Side-chain swaps in a minibinder against a Paenibacillus DUF4183 protein

The target is a DUF4183 domain-containing protein from Paenibacillus.

Target sequence: TPGTQGLEGPAGIPGPMGPQGPQGAPGNPGMEGPAGIQGPTGPQGPQGIPGSVIVPEINVLPTTLRYFYVLMSEVNLDDPFVISAGQFTDDDGNQAFQSIMVGPNSSSTVYINGMIQEGRIYTITSEALTLYSPGDVLLAGTPILLEVLYLTVQVVA

Starting binder sequence: GKIILRIDKSLMRQLFYSSRRKEILKILINIFLYEEYKKSYKFTVLSSEVSDDKKYIKVIVKFDDGEIKVLKLKRINDNSIEIE

Modelled complex:
Amino acid sequence: TPGTQGLEGPAGIPGPMGPQGPQGAPGNPGMEGPAGIQGPTGPQGPQGIPGSVIVPEINVLPTTLRYFYVLMSEVNLDDPFVISAGQFTDDDGNQAFQSIMVGPNSSSTVYINGMIQEGRIYTITSEALTLYSPGDVLLAGTPILLEVLYLTVQVVA
Amino acid sequence: GKIILRIDKSLMRQLFYSSRRKEILKILINIFLYEEYKKSYKFTVLSSEVSDDKKYIKVIVKFDDGEIKVLKLKRINDNSIEIE
């Protein structure tokens, strides 16, 4: 049988990295605490002769998630208003969520009445969206959309 | 070290040509930092500058300890970005 090396082509394809798992509720500000990060799968492939360079390659797959909520009553935002994850519906109108997909590999945008909102008036955790905007009042029937862009990481083996 | 990210053409277009650049950069840089250091970091993207030839993006990030770092995202082809 042949020895190990005449056909070992370029070393250096990184081992697969597992997708990052959903994290429990990190805050938007500050350094992310330990997330439920999808574990990186395997490190780089075998090292070659000293001086070889292996550059990890990672597949990044986008997913967009949409969380819909319609206010049942007038809400005064002088105090924080909390919408639990389970109160949101999906694109088909089903209450299909147990949590909001947020974490270090995601970006979130909130729309109220179809208008994008500045990040300083809301916070998002895996458990809830909280709105706080003193001086503002939202009417019954106001639609709220939370849109999350989530990038899944897969390491190429 | 360097890491190559394979992304679809839509995400590549948004990265180089759209107003969502900083949003996408934050996520891609977070992925890079985790792969490089195996830790999660909190940071903000202070600025980004796309080169005139649309081949790379220079990004300035600020970590919550105050450290500032310059990163370069280089477009290798239509589906790959190299970060270092």

Nothing here was tested at the bench: all structures and all effects on binding are a model's predictions.

1. The first step applies N30S/Y41F to the starting binder, which serves as the parent until a variant outperforms it. Binder N30, in helix 2, lies against target P104 and hydrogen-bonds to its backbone and to target N105; binder Y41 has no stable contact. Against the parent, the variant loses on predicted affinity. Neither new residue engages the target, and in the shifted pose binder E23 no longer packs against target S107. Serine is probably too short to replace the asparagine's bonds.

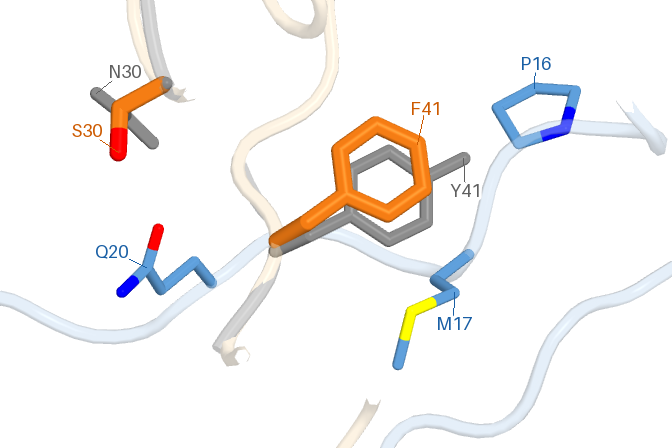
Y41F and N30S with target P16, M17 and Q20, showing old side chains in gray, new ones in orange and target residues in blue. Each close-up shows one of several predicted models, with close polar atoms joined by dashes; the discussion ignores those that don't recur across predictions.

2. Here K2L/I3Q/K42L is examined. Binder K2 grazes target V55 and P56, binder I3 rests on target P56 and I58, and binder K42 forms a salt bridge with target E32. Predicted binding is diminished. Binder Q3 retains only target I58, the salt bridge disappears, and binder I4 loses its backbone bond to target P56. A polar residue at position 3 may loosen this end of strand 1, though the lost charge could also matter.

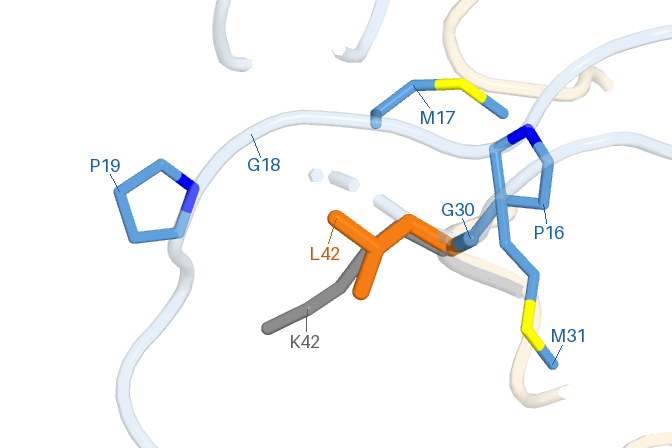
K42L near target P16, M17, G30 and M31.

3. The swaps are I4Y/L5Y/D8Y/S40M. Binder I4 touches target V55 and E57 and pairs its backbone with target P56 and I58. Binder L5 covers target I58 and V60, binder D8 meets target P62, and binder S40 has no lasting contact. Adding these swaps should make binding much weaker. The model finds no reliable placement for the binder, perhaps because the bulky tyrosines obstruct the close approach that strand pairing requires.

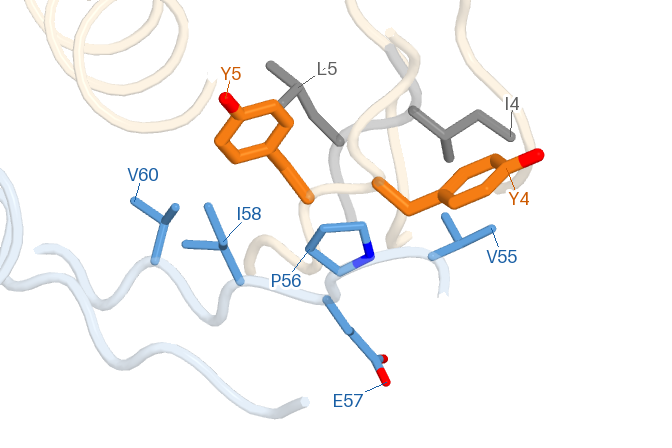
I4Y and L5Y beside target V55, P56, E57, I58 and V60.

4. I27F/I31V/E35I alters helix 2. Binder I27 sits on target N105, S106, S107 and L151, binder I31 on target V60, N105 and V153, and binder E35 on target I58. Against the parent, the variant loses heavily on predicted affinity, and its position on the target becomes uncertain. All the new residues are hydrophobic, so shape is the likelier problem: phenylalanine may crowd one spot while valine underfills the next.

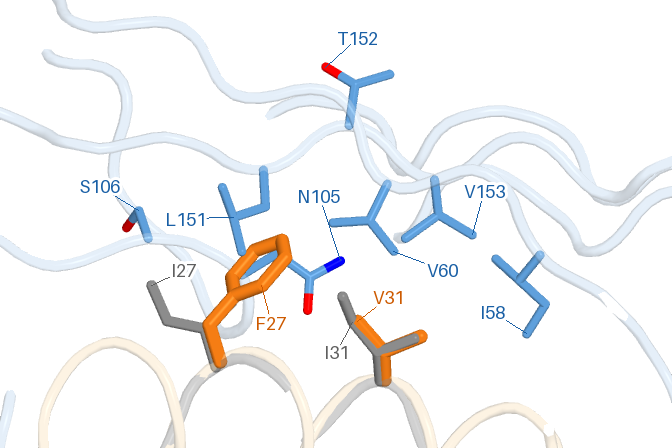
I27F and I31V with target V60, N105, S106, L151 and V153.

5. This step examines K2R/L5F/I31Y/K42T. In the parent, binder K2 brushes target V55 and P56, binder L5 and I31 share target V60 among their contacts, and binder K42 pairs with target E32. Modelled binding is greatly diminished, and no dependable complex emerges. Rigid rings at positions 5 and 31 may not fit where branched aliphatic chains did, although neither swap is tested alone.

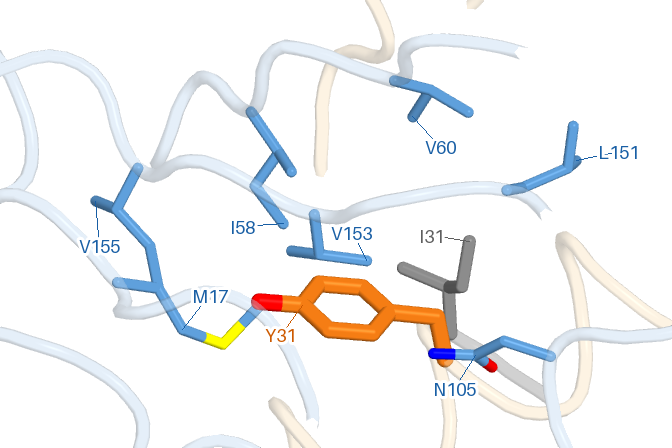
I31Y among target I58, V60, N105, L151 and V153.

6. L11R/K42F replaces binder L11, which reaches target L151 from helix 1, and binder K42, the partner of target E32. Adding the pair should make binding far weaker. The model cannot place this variant with confidence. Since step 2 gives up the same salt bridge at a smaller cost, suspicion falls on the arginine, which would press a charge against a hydrophobic side chain.

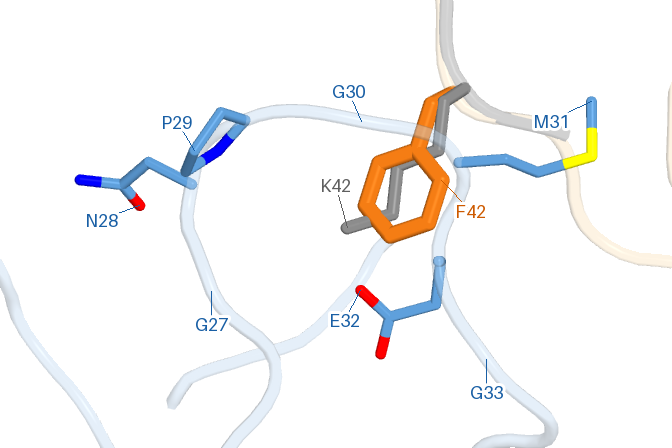
K42F near target P29, G30, M31 and E32.

7. The next swaps are R6K/E23R/I31V. Binder R6 forms a salt bridge with target E57, lies along target N59 and V156, and makes backbone bonds to target I58 and V60. Binder E23 hydrogen-bonds to target S107, and binder I31 covers target V60, N105 and V153. The variant loses by a wide margin on computed affinity and has no trustworthy pose. I31V also features in step 4, which suggests a cost to shortening that residue, but the charge reversal at position 23 may contribute.

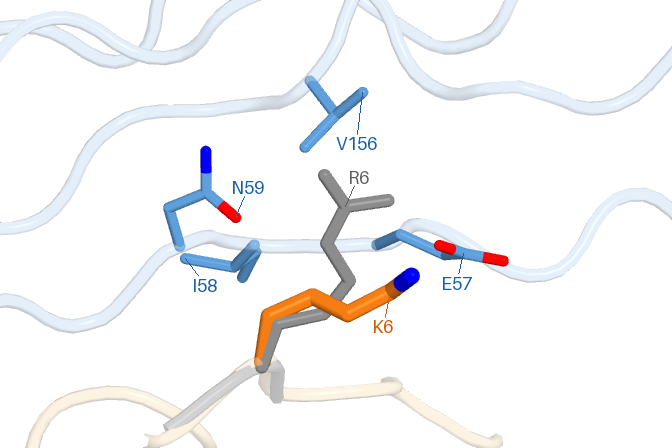
R6K with target E57, I58, N59 and V156.

8. Here Y34V/K38L is examined; neither binder residue holds a steady contact with the target. Predicted binding is essentially unaffected, and the parent is kept. The new side chains also stay clear of the target, which probably explains the tolerance. The pose moves and binder I31 leaves target N105, at no evident cost.

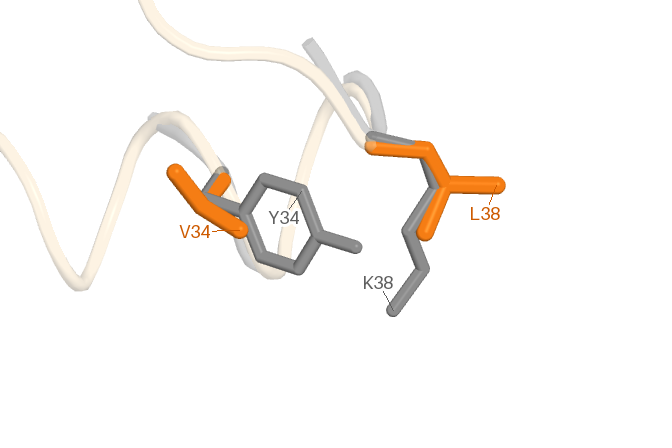
Y34V and K38L, with no target residue near enough to draw.

9. R6L/E35M/D64H changes binder R6, the partner of target E57, binder E35, which touches target I58, and binder D64, which skims target M31. Adding these swaps should make binding weaker. Binder L6 keeps the backbone pairing but loses target E57 and V156, while binder M35 still meets target I58. Binder R20 gains a salt bridge to target E147, but binder I31 slips off target V60 and N105, and binder E23 loses its packing on target S107. Leucine probably suits the polar target E57 and N59 poorly.

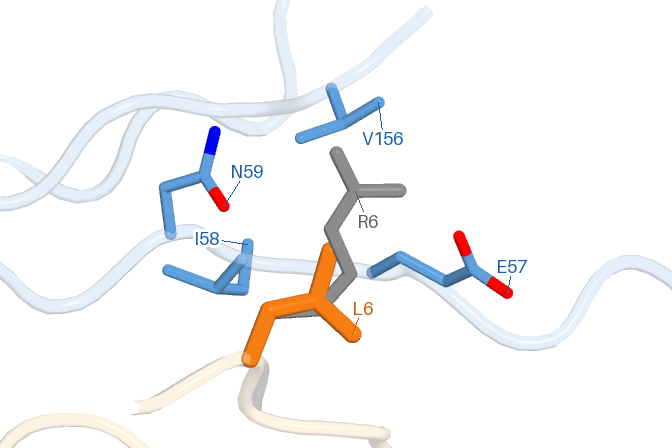
R6L beside target E57, I58, N59 and V156.

10. L5Y/R6I/E23R/E35K affects both binder strand 1, where L5 and R6 span target E57 to V60, and helix 2, where E23 meets target S107 and E35 meets target I58. Against the parent, the variant loses badly on predicted affinity. No credible docking remains. L5Y and E23R each recur from an earlier large loss, and isoleucine offers target E57 no polar partner, so several causes are plausible.

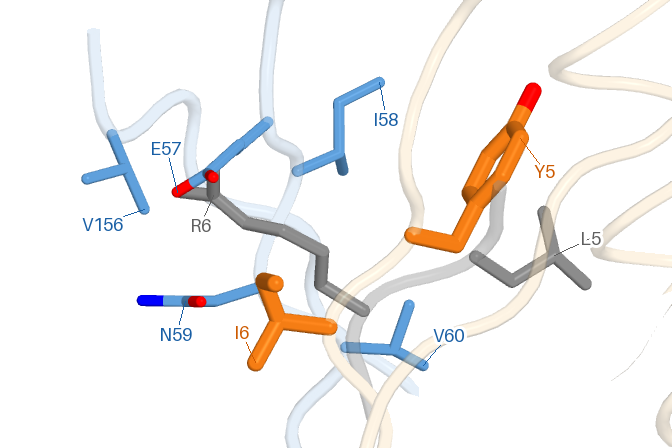
R6I and L5Y with target E57, I58, N59, V60 and V156.

11. This step examines I4W/I31Y. Binder I4 lies over target V55 and E57 in the paired strand, and binder I31 contacts target V60, N105 and V153. Computed binding is sharply diminished, leaving the arrangement of the complex unresolved. As in steps 3 and 5, aromatic bulk at these positions may hold the binder away from the target's strands.

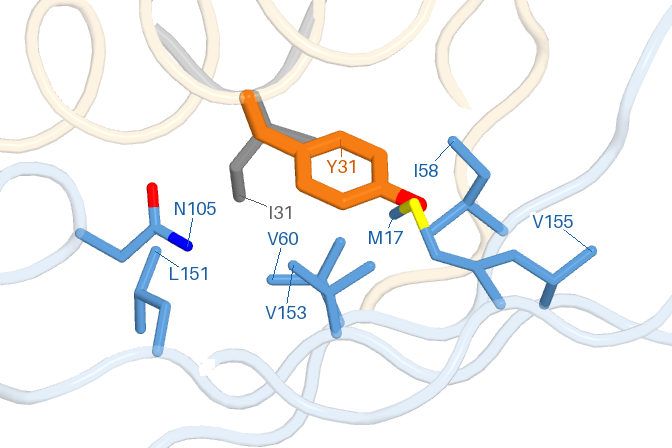
I31Y surrounded by target I58, V60, N105, L151 and V153.

12. G1S/R6N changes binder G1, which has no persistent contact, and binder R6, which reaches target E57, N59 and V156. Adding the pair should make binding tighter, and the variant becomes the parent. Binder N6 gives up the salt bridge and target V156, but hydrogen-bonds to target E57 and N59 and preserves the backbone pairing. Binder S1 stays off the target, so the asparagine is the likelier cause. Its short amide can donate and accept hydrogen bonds, which leucine and isoleucine side chains cannot.

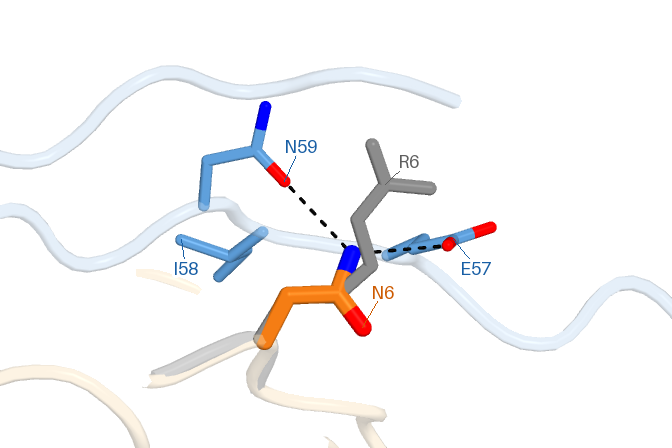
R6N beside target E57, I58 and N59.

13. F63Y/D65N/E67N falls in binder strands 3 and 4 and the loop between them, at positions with no regular target contact. Against the new parent, the variant ties on predicted affinity and is not carried forward. The pose shifts, but the replacements find no partners either, suggesting that this region has little direct part in binding.

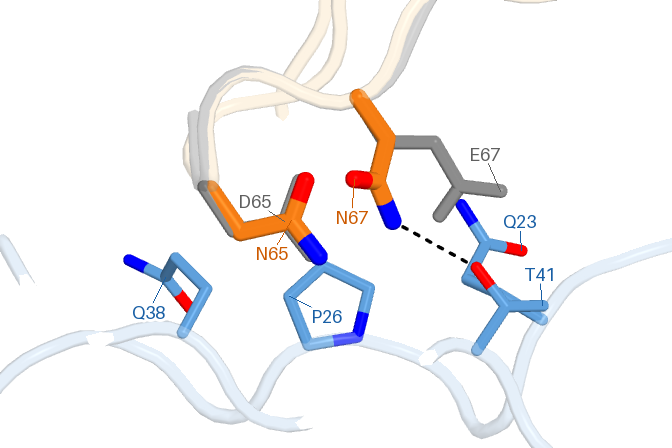
E67N and D65N near target Q23, P26, Q38 and T41.

14. Here I3L/K26R/D65S is examined. Binder I3 rests on target P56 and I58, while binder K26 and D65 have no stable contacts. Predicted binding is enhanced, and all three swaps pass into the parent. Binder L3 keeps the isoleucine's contacts, and binder R26 hydrogen-bonds to the backbone of target P104 and S106, although binder E35 lets go of target I58. The arginine's guanidinium group, well suited to backbone carbonyls, plausibly accounts for the gain, but it is not tested separately.

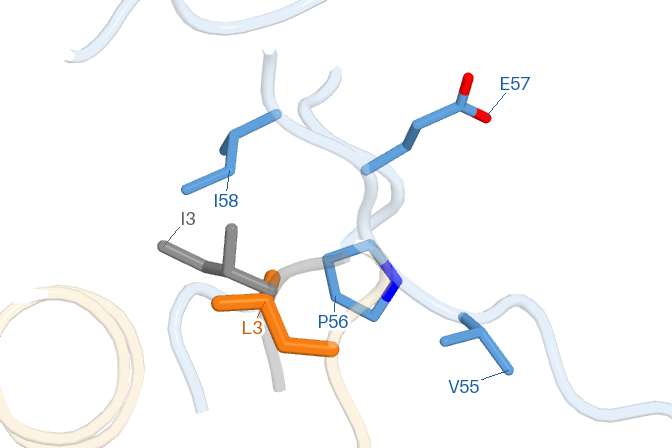
I3L with target V55, P56, E57 and I58.

15. The swaps are L5M/I7L/K39E/D64E. Binder L5 covers target I58 and V60, binder I7 touches target V60, and binder K39 and D64 make no steady contact. Adding this set should make binding tighter, so it defines the next parent. Binder M5 and L7 keep the same partners and the glutamates gain none; binder L11 picks up target P62 as binder I31 leaves target V60. Flexible methionine may adapt where aromatic rings could not, but the contacts do not clearly explain the improvement.

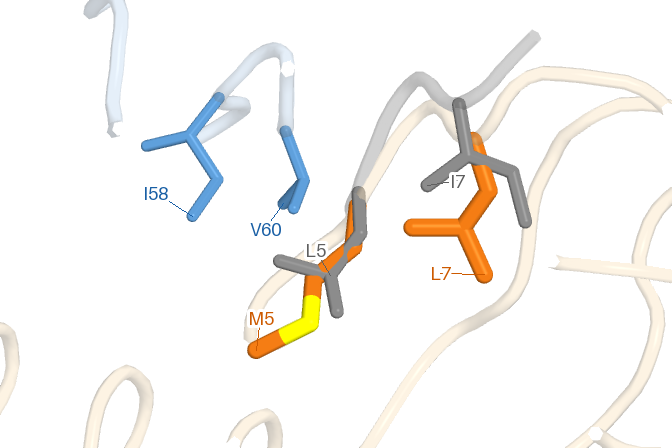
L5M and I7L against target I58 and V60.

16. E23N/E35I changes binder E23, which now simply rests on target S107, and binder E35, which barely reaches target V153. Against the parent, the variant ties on modelled affinity and is set aside. Binder I35 gains target I58, while binder N23 only brushes target S107 and binder I31 loses target N105. These changes may cancel. The tie also suggests that E35I was not the main trouble in step 4.

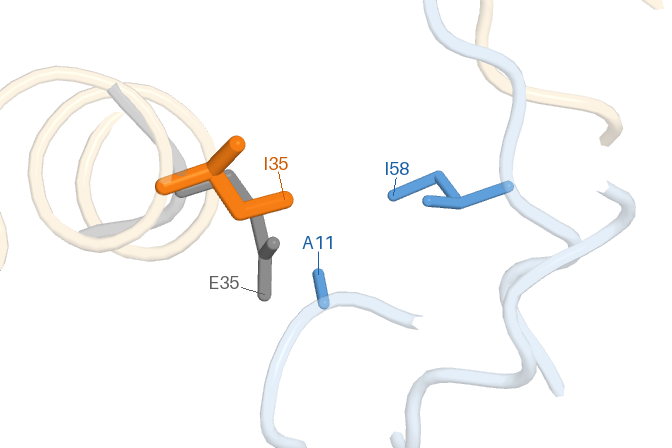
E35I with target A11 and I58.

17. This step examines I27Q/N30L/E82Y. Binder I27 lies on target N105, S106, S107 and L151, binder N30 hydrogen-bonds to target N105, and binder E82 grazes target V55. Predicted binding is greatly diminished, and the binder adopts a different pose. Binder Q27 hydrogen-bonds to target S107 and the backbone of target N105 and L149; binder L30 only packs against target P104, and binder Y82 has no steady partner. The new bonds apparently cannot repay the loss of a hydrophobic side chain at position 27 and an amide at position 30.

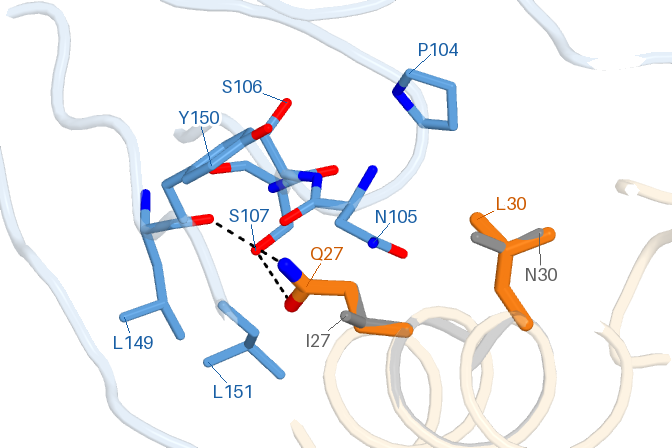
I27Q and N30L with target P104, N105, S106, S107, L149 and L151.

18. N6K/I24F/I31N replaces binder N6, bonded to target E57 and N59, binder I24, in marginal contact with target L149, and binder I31, seated on target N105 and V153. Adding these swaps should make binding far weaker. The model settles on no convincing complex. Lysine probably cannot reproduce the amide's bonding, and asparagine would put a polar group against target V153, though the causes cannot be separated.

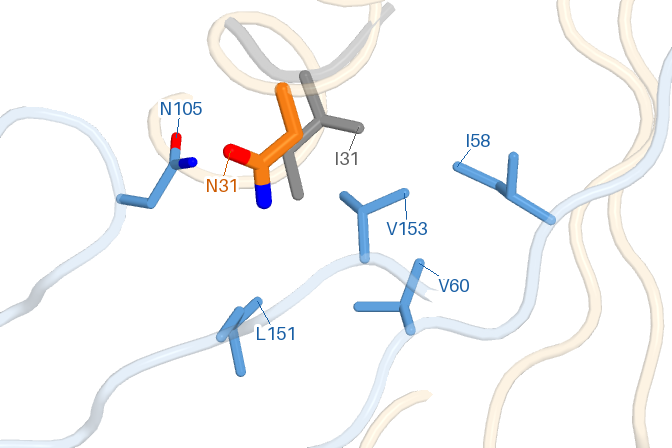
I31N among target I58, V60, N105, L151 and V153.

The best design is the parent from step 15, which combines G1S/R6N, I3L/K26R/D65S and L5M/I7L/K39E/D64E. It is predicted to bind far better than the starting binder, with a confidently modelled interface.

Final binder sequence: SKLIMNLDKSLMRQLFYSSRRKEILRILINIFLYEEYKESYKFTVLSSEVSDDKKYIKVIVKFESGEIKVLKLKRINDNSIEIE

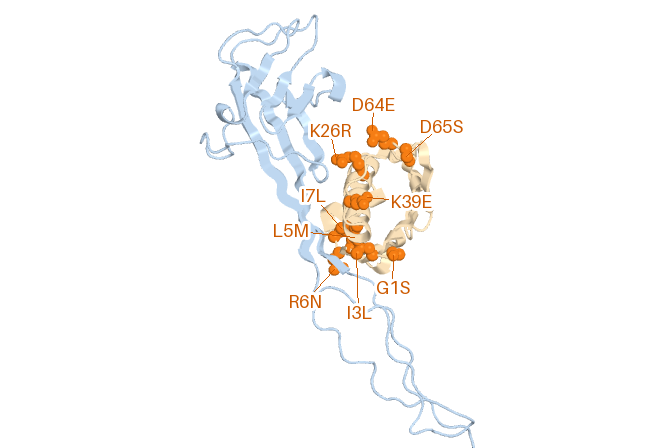
The whole final complex, with the target in pale blue, the binder in pale orange and side chains that differ from the start as orange spheres.

The predictions favor a binder whose first strand pairs, through the backbone of I4 and N6, with target P56, I58 and V60. Along this stretch they favor nonaromatic hydrophobic side chains: binder L3, I4, M5 and L7 over target V55, P56, I58 and V60, with binder L11 on target P62 and L151 and binder L28 on target V60. Position 6 faces the polar target E57 and N59, and a short amide fares best there.

On helix 2, the predictions favor isoleucine at binder positions 27 and 31, against target L151 and V153 and the neighboring N105. Beside these they favor hydrogen-bonding residues, with binder R26 reaching the backbone of target P104 and S106 and binder N30 reaching target N105. Binder positions 34, 38, 63, 65 and 67 appear tolerant.

Because every step combines swaps, the cautions are inferences. The predictions disfavor aromatic rings at binder positions 4, 5, 27 and 31, polar or charged residues at 3, 11, 27 and 31, valine at 31, arginine at 23, lysine or an aliphatic residue at 6, and loss of the asparagine at 30.